Mutations in an antibody Fv against a Klebsiella DUF4354 family protein

The surface this Fv covers on its target, a DUF4354 family protein from Klebsiella, is made of strands, their neighbouring loops and a short helical stretch, with hydrophobic and polar side chains interspersed. The structures are computed rather than measured, so every effect on binding is a prediction too.

Target sequence: MFSRKIKIFSLFLSLMAAGQAISAVKSPDVTVYAQKEGAGSVWNSVTGKAEHLLSYQVTVNNNSSEPLVPGKDNKMCFYLDDNMGKTLMGHGIQLELLSPYKPGESRTGVIYFSSTEPDMLSLPYVKLGLGSQCK

Starting Fv: VH: QVQLVQSGAEVKKPGASVKVSCKASGYPSTLYRINWMRQAPGQGLEWMGWISLFDAGTKYADKFQGRVTFTLDTSISTAYMELSRLRSDDTAVYYCARSFIFFPPDFIYWGQGTLVTVSS VL: DVVMTQSPLSLPVTLGQPASISCRSSQSLLDSRGNNYLHWYLQKPGQSPQLLIYKASNRLSGVPDRFSGSGSGTDFTLKISRVEAEDVGVYYCMQALYEPITFGQGTKLEIK

Computed backbone of the complex, before any changes:
């Protein structure tokens, strides 16, 4: 009986516009560094619409003297933002980013953003949300 | 909050079919799969396959190929597992669990389980 | 299929004492990026499985630090440094690198 490696749907790297780190966390105790990893589009046959996809590799730094413990009572999330009221919530957050952070600890992982409207993937800032910001 | 709620327990005769539902709530994305596992009384966990909320694509473990069917009703965010030609050794608790389509499964979110009893 | 073999299958432990569970896979679970796709679950009586440790050694948020995972490739270990009454249940290792997804047979932890 043959085991087959799990096929993971991969974003291929298309043309990267001036990909750059986006630092957007405003809490001095927690900072986010983000680097665009990939972009693409896939057909969603359940909805009958194209989904535009964007992935980032992010590093979250807990610069505080207190542990940062994401969980049910302290949600952690990521969103794209233009600082003018438009936001797009991310999905597909690697567990490494959602694990406990000791004081001074950093974690790196991949996050995904998707939208049927490609303009939403042009929002320039990746931000980290905590608690009530993660609706 | 992400939540998977399954339909209630079922009692069936050998040769019948059973259809278990798994309703997903608390997430706006279809970039997930609903995986199905089962656990016979006093036994371990066995993976049965998955259905993608993204494209309705399916994968069935070879053991269940030809007897199990996964379907979706996207209007109510519900996945279904139908197992046909039931035998007494299909008596088990059936679980749904989700995984993200771009990551290997980590199964953080599980349904509560559905007991299916097959007896004559 | 990747065979996951746990030992012991039954683990009576005195409260406050350590516990150790072994899991061996028939194929390496290490990928080219250095990740081991081996996860540990606890199924408490009457409940669904809950994830404790992902990718061999990473504790999920909310899991007590008395739980730790180690190992690489084909050999993995889950340790509980001081067993508490709430730790009673069946522990499963699961490989997530190959389809079909496969679980170990389970290790039933009981307080003796």
């Amino acid at each position: 009986m043959f085991s087959r490696k799990i096929k993971i749907f991969s974003l291929f790297l298309s043309l990267m516009a001036a990909g750059q780190a986006i630092s957007a966390v405003k809490s001095p105790d927690v900072t986010v560094y983000a680097q665009k990893e990939g972009a693409g589009s896939v057909w969603n046959s359940v909805t009958g619409k194209a989904e535009h996809l964007l992935s980032y590799q992010v590093t979250v730094n807990n610069n505080s003297s207190e542990p940062l413990v994401p969980g049910k009572d302290n949600k952690m999330c990521f969103y794209l933002d233009d600082n003018m009221g438009k936001t797009l919530m991310g999905h597909g957050i690697q567990l490494e980013l959602l694990s406990p952070y000791k004081p001074g600890e950093s974690r790196t992982g991949v996050i995904y953003f998707s939208s049927t409207e490609p303009d939403m993937l042009s929002l320039p800032y990746v931000k980290l949300g905590l608690g009530s910001q993660c609706k | 909050q992400v939540q998977l709620v399954q339909s209630g327990a079922e009692v069936k005769k050998p040769g019948a079919s059973v259809k278990v539902s798994c309703k997903a709530s608390g997430y706006p994305s279809t970039l997930y799969r609903i995986n199905w596992m089962r656990q016979a009384p006093g036994q371990g966990l066995e993976w049965m396959g998955w259905i993608s909320l993204f494209d309705a694509g399916t994968k069935y473990a070879d053991k269940f190929q030809g007897r199990v069917t996964f379907t979706l009703d996207t209007s109510i965010s519900t996945a279904y597992m139908e197992l046909s030609r039931l035998r007494s050794d299909d008596t088990a608790v059936y679980y749904c669990a989700r995984s993200f389509i771009f990551f290997p499964p980590d199964f953080i979110y599980w349904g509560q389980g559905t007991l299916v009893t097959v007896s004559s | 299929d990747v065979v996951m073999t746990q030992s012991p299958l039954s683990l009576p432990v005195t409260l406050g004492q350590p516990a150790s569970i072994s899991c061996r896979s028939s194929q390496s679970l290490l990928d080219s990026r250095g990740n081991n796709y081996l996860h540990w679950y606890l199924q408490k009586p009457g409940q669904s499985p809950q994830l404790l440790i992902y990718k061999a050694s990473n504790r999920l948020s909310g899991v007590p630090d008395r739980f730790s995972g180690s190992g690489s490739g084909t050999d993995f270990t889950l340790k509980i440094s001081r067993v508490e009454a709430e730790d009673v249940g069946v522990y499963y290792c699961m490989q997530a690198l190959y389809e079909p997804i496969t679980f170990g047979q389970g290790t039933k932890l009981e307080i003796k």

HC and LC mark the binder's heavy and light chains, numbered sequentially along each chain rather than by an antibody scheme. Each variant is compared with the baseline, the best design so far.

Methionine in place of HC Phe100 is expected to weaken binding greatly. In the starting design, this CDR-H3 ring rests against target His91, Gly92 and Tyr112. Methionine is hydrophobic but flexible, and probably cannot replace a flat ring between aromatic neighbours. The variant has no reliable placement on the target, so its contacts are unknown.

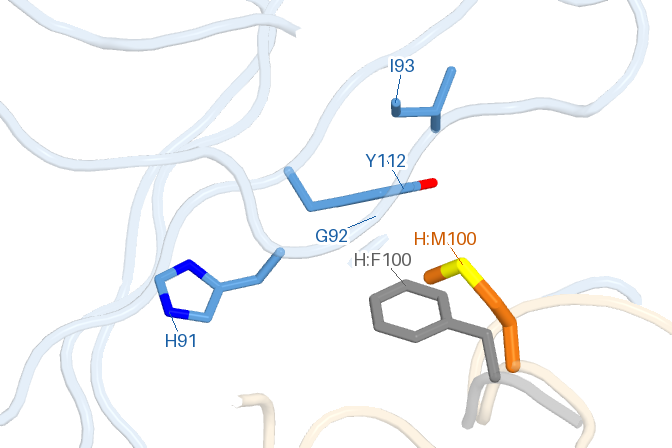
Methionine in place of HC Phe100, with the old side chain gray, the new one orange, and target His91, Gly92, Ile93 and Tyr112 blue. Dashes in these pictures mark polar contacts in a single prediction; the text goes by what most predictions agree on, which may be fewer bonds.

With serine in place of HC Thr30, binding is expected to stay about level with the baseline. The CDR-H1 threonine hydrogen bonds to target Asn44. Serine keeps that bond and adds one to target Glu51, while HC Tyr27 comes into contact with target His91. These additions bring no clear predicted gain, and the baseline keeps threonine.

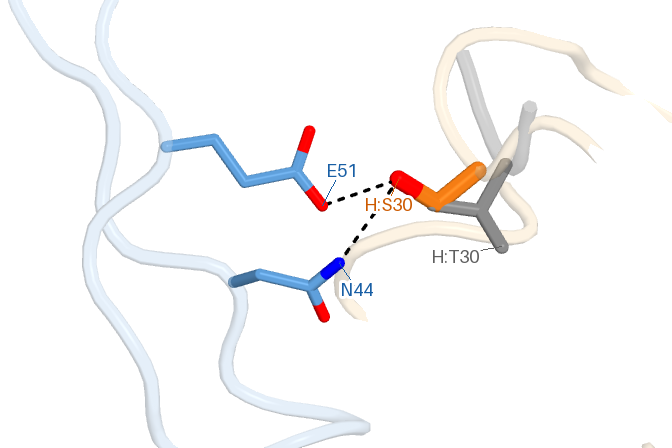
Serine in place of HC Thr30, beside target Asn44 and Glu51.

The model suggests that asparagine in place of HC Tyr32, with tryptophan in place of LC Tyr54, leaves affinity far lower than before. HC Tyr32, in CDR-H1, only grazes target His91 and Gly92. The framework residue LC Tyr54 lies against target Leu95 and Glu96 and hydrogen bonds to their backbone and to target Ser99. Tryptophan is bulkier and lacks the hydroxyl, which could disrupt that arrangement, but no dependable complex emerges and either mutation could be responsible.

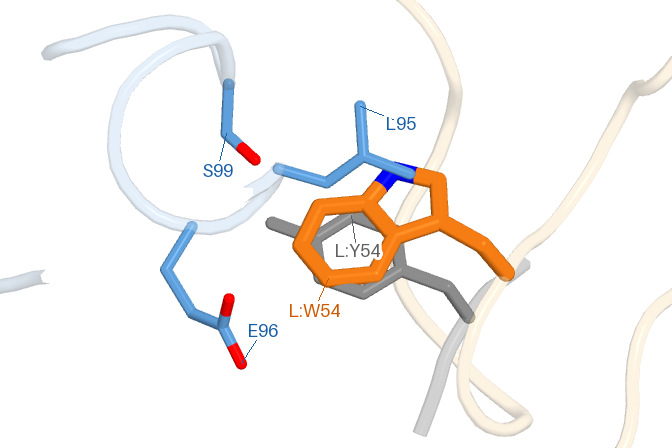
Tryptophan in place of LC Tyr54, beside target Leu95, Glu96 and Ser99.

Note that leucine in place of HC Phe100 is expected to weaken the complex severely. The ring's contacts with target His91, Gly92 and Tyr112 give way to an uncertain binding mode. As with methionine, the likely lesson is that hydrophobicity alone is insufficient here.

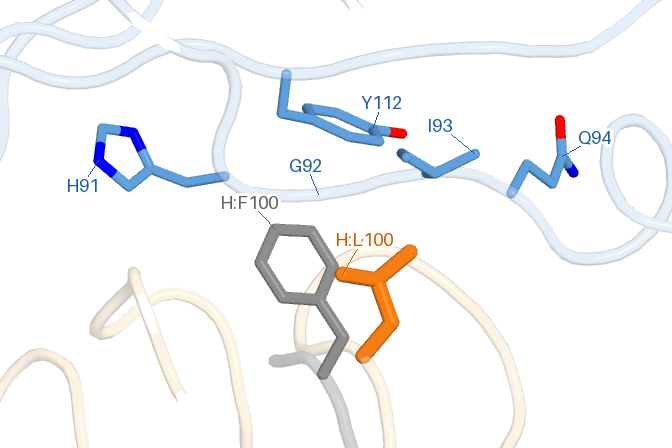
Leucine in place of HC Phe100, near target His91 through Gln94 and Tyr112.

The predicted effect of threonine in place of HC Phe103, plus leucine in place of HC Pro104, is strongly detrimental. In the baseline, the phenylalanine covers target Gly92, Ile93, Gln94 and Tyr112, and the proline meets target Ile8. The variant cannot be positioned with confidence. Lost packing surface and a looser CDR-H3 are both plausible causes, and this pair cannot separate them.

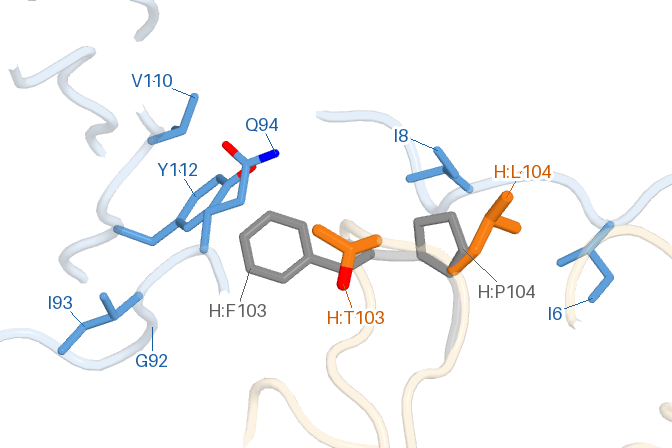
Threonine in place of HC Phe103 and leucine in place of HC Pro104, near target Ile8, Gly92 through Gln94 and Tyr112.

Leucine in place of HC Tyr32, together with valine in place of HC Phe100, is expected to weaken binding sharply. Both original rings sit by target His91 and Gly92, the tyrosine only marginally, and the new contacts are unresolved. Valine may be too short to reach target Tyr112 as phenylalanine does, though the CDR-H1 mutation may also contribute.

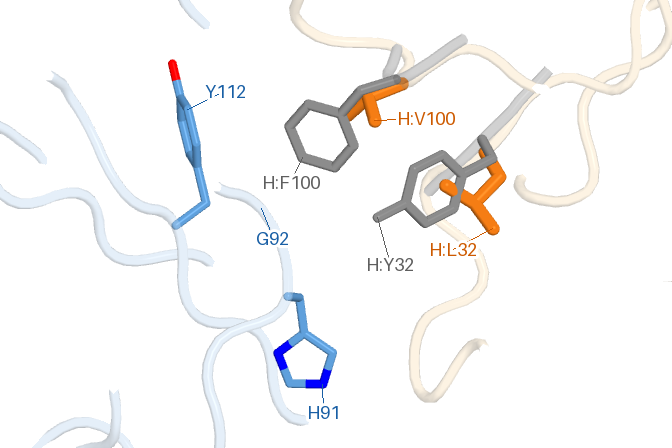
Valine in place of HC Phe100 and leucine in place of HC Tyr32, near target His91, Gly92 and Tyr112.

Once tyrosine is put in place of HC Thr30, binding is expected to remain close to the baseline. The hydrogen bond to target Asn44 is exchanged for packing against target Thr47. The position apparently has room for a ring without profiting from it, and the mutation is not kept.

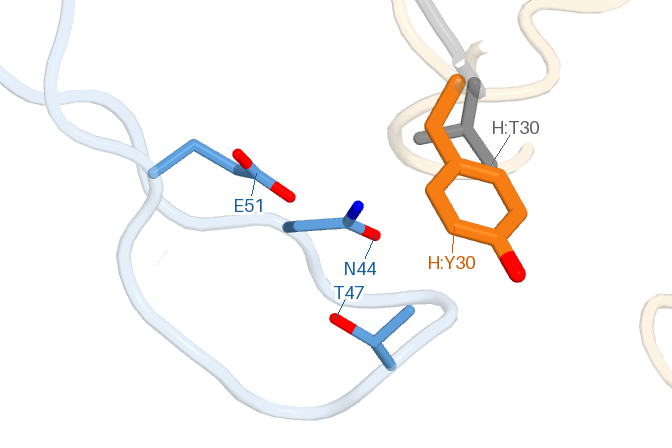
Tyrosine in place of HC Thr30, beside target Asn44, Thr47 and Glu51.

The model suggests that tryptophan in place of HC Phe100 and lysine in place of HC Phe103 leave affinity much lower. Both phenylalanines contact target Gly92 and Tyr112, and without them there is no trustworthy fit. Tryptophan may crowd the site, and lysine may pay to bury its charge, but neither is tested alone.

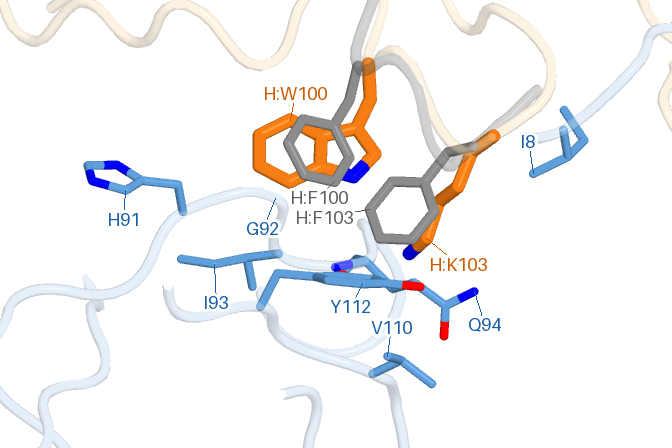
Tryptophan in place of HC Phe100 and lysine in place of HC Phe103, laid onto the earlier design's pose near target His91 through Gln94 and Tyr112.

Note that asparagine in place of HC Tyr32, with serine in place of HC Phe103, is expected to destabilize the complex greatly. Small polar groups replace one ring that brushes the target and another that spreads across target Gly92 through Gln94 and Tyr112. Losing that broader contact is a reasonable explanation, though the mutations are coupled and the resulting geometry is uncertain.

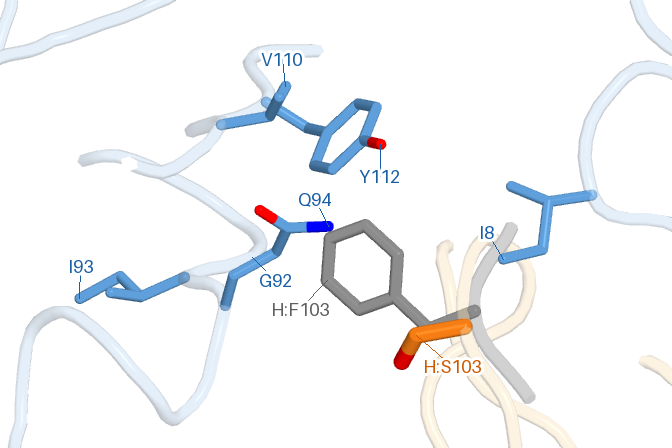
Serine in place of HC Phe103, near target Gly92 through Gln94, Val110 and Tyr112.

The predicted effect of leucine in place of HC Phe54 is favorable, and this variant becomes the baseline. The CDR-H2 phenylalanine lies against target Val42, Trp43, Asn44 and Glu51, with a backbone hydrogen bond to target Val46. Leucine retains only the packing on target Val42, Asn44 and Glu51. A smaller side chain may settle more comfortably on these strands, but the contacts alone do not explain the gain.

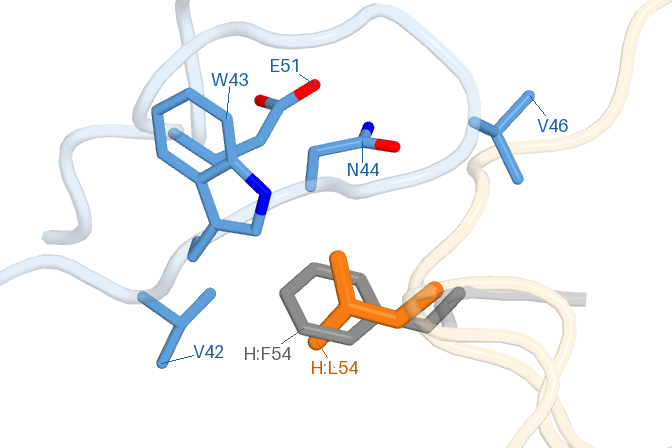
Leucine in place of HC Phe54, beside target Val42, Trp43, Asn44, Val46 and Glu51.

Isoleucine in place of HC Phe100, with methionine in place of HC Ile101, is expected to weaken binding greatly. HC Ile101 only skims target Phe9, whereas the ring sits against target His91, Gly92 and Tyr112. No reliable new contacts can be assigned. The result agrees with the other nonaromatic replacements of HC Phe100, without clearing its neighbour.

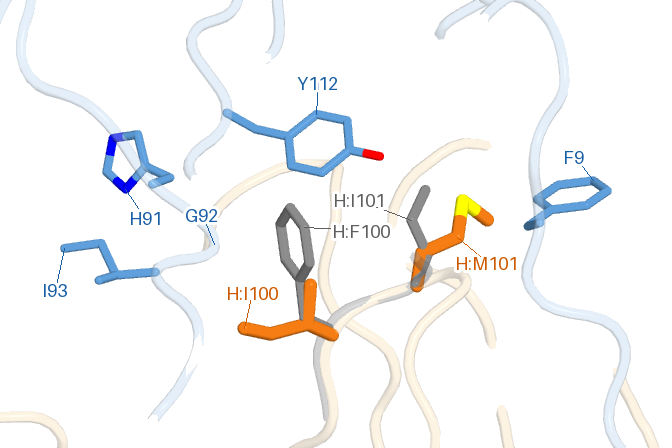
Isoleucine in place of HC Phe100 and methionine in place of HC Ile101, laid onto the earlier design's pose near target Phe9, His91, Gly92 and Tyr112.

With tryptophan in place of both HC Phe100 and HC Ile101, binding is expected to fall far below the baseline. The packing on target His91, Gly92 and Tyr112 again gives way to an uncertain arrangement, even though the replacements are aromatic. Adjacent tryptophans may simply be too bulky for this part of CDR-H3.

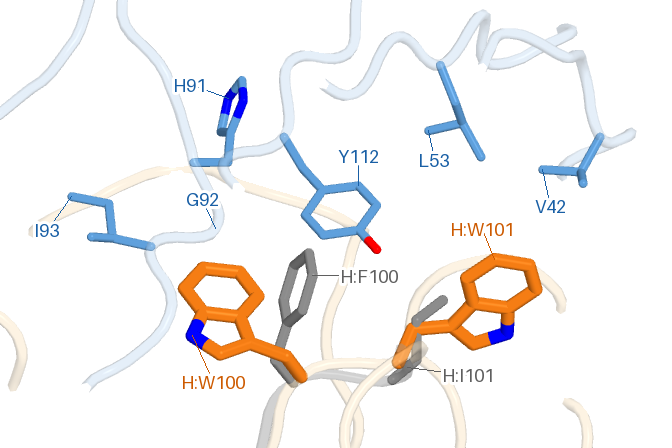
Tryptophan in place of HC Phe100 and HC Ile101, near target Val42, Leu53, His91 and Tyr112.

The model suggests that serine in place of HC Thr30, with lysine in place of LC Arg33, leaves affinity higher than before. Both are carried forward. In the baseline carrying HC Leu54, threonine makes only glancing contact with target Asn44 and Glu51, while serine hydrogen bonds to both. That could explain why serine might help now despite its earlier neutral result. Neither arginine nor lysine at the CDR-L1 position holds a steady target contact, but an indirect contribution remains possible.

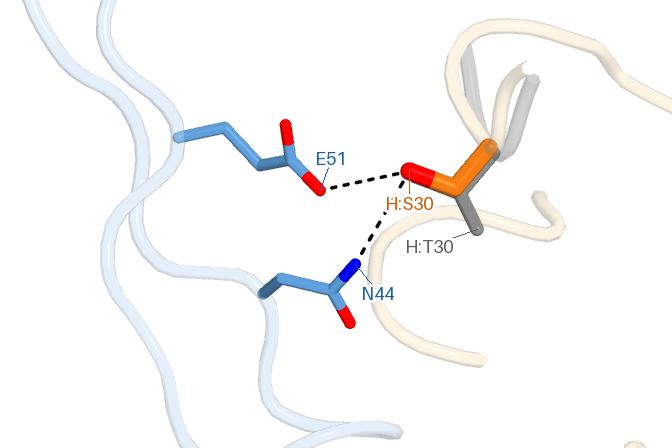
Serine in place of HC Thr30, next to target Asn44 and Glu51.

Note that leucine in place of LC Tyr37 is expected to strengthen the complex, so it joins the baseline. Neither side chain at this CDR-L1 position consistently touches the target, leaving the gain unexplained by contacts. An effect on how the binder's own loops sit is one possibility.

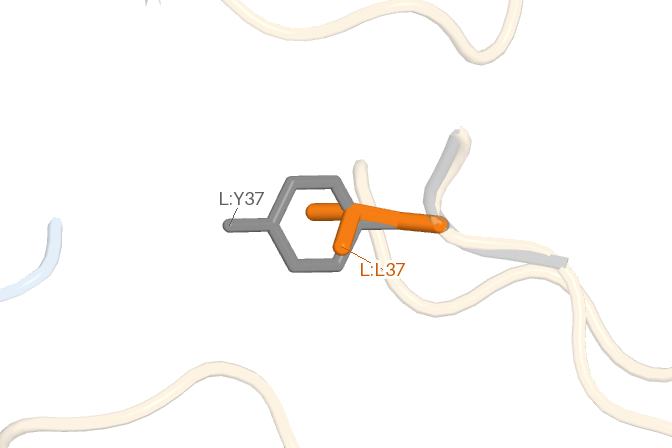
Leucine in place of LC Tyr37, with the old binder laid onto the new pose and no target residue close enough to draw.

The predicted effect of histidine in place of LC Tyr98 is about neutral, and tyrosine stays. In the starting design, this CDR-L3 residue lies against target Ser3, Arg4 and Lys5. In the current baseline it has no persistent target contact, and histidine makes none either, which probably accounts for the tolerance.

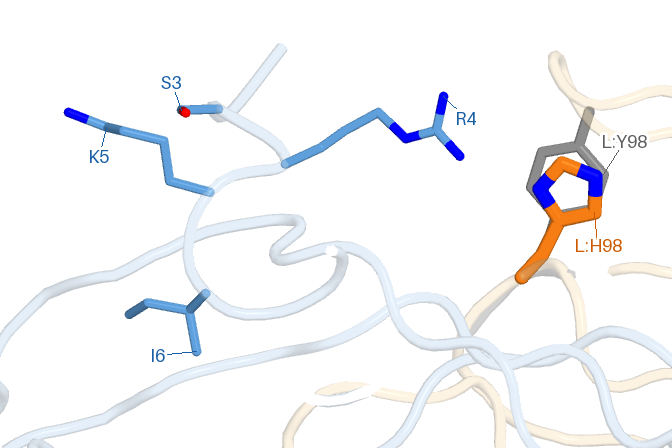
Histidine in place of LC Tyr98, with target Ser3, Arg4, Lys5 and Ile6.

The best design overall carries HC Ser30, HC Leu54, LC Lys33 and LC Leu37. It is predicted to bind far better than the start, with a confidently modelled interface.

Final Fv: VH: QVQLVQSGAEVKKPGASVKVSCKASGYPSSLYRINWMRQAPGQGLEWMGWISLLDAGTKYADKFQGRVTFTLDTSISTAYMELSRLRSDDTAVYYCARSFIFFPPDFIYWGQGTLVTVSS VL: DVVMTQSPLSLPVTLGQPASISCRSSQSLLDSKGNNLLHWYLQKPGQSPQLLIYKASNRLSGVPDRFSGSGSGTDFTLKISRVEAEDVGVYYCMQALYEPITFGQGTKLEIK

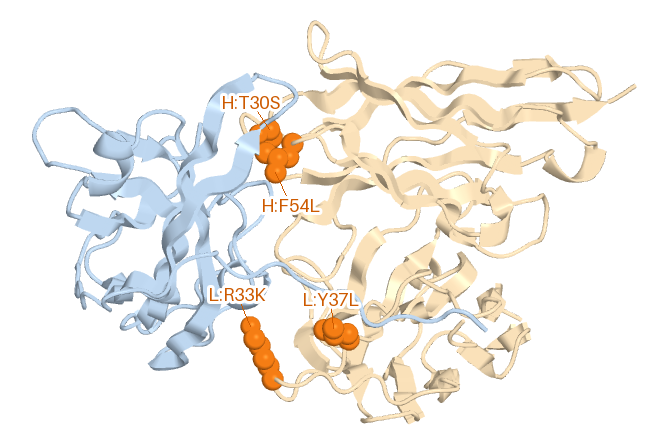
The whole final complex, with the target pale blue, the binder pale orange and side chains that differ from the start as orange spheres.

Against this target, the predictions favor an aromatic CDR-H3 gathered around target Tyr112. HC Phe100 also meets target His91 and Gly92, HC Phe102 reaches target Leu53, and HC Phe103 covers target Gly92 through Gln94 and Val110. The evidence is firmest for phenylalanine at HC position 100, since HC Phe103 changes only in pairs and HC Phe102 is never varied.

At the target helix, the favored design keeps LC Tyr54 for packing and hydrogen bonds, and LC Lys55 for a salt bridge to target Glu96. HC Asp106, HC Ile108 and LC Leu60 surround target Leu95, and LC Ser61 bonds to the backbone of target Pro70 and Leu98, though none of these positions is tested alone. Around target Val42, Asn44 and Glu51, the predictions prefer leucine to phenylalanine at HC position 54 and accommodate a small hydroxyl side chain at HC position 30. They also prefer leucine at LC position 37, away from direct contact.

The starting contacts with the target's N-terminal segment are absent from the final interface and look like a poor foundation for design. What the predictions most clearly discourage is trading HC Phe100 for a nonaromatic side chain, along with paired mutations that remove HC Phe103, replace LC Tyr54 or load CDR-H3 with tryptophan.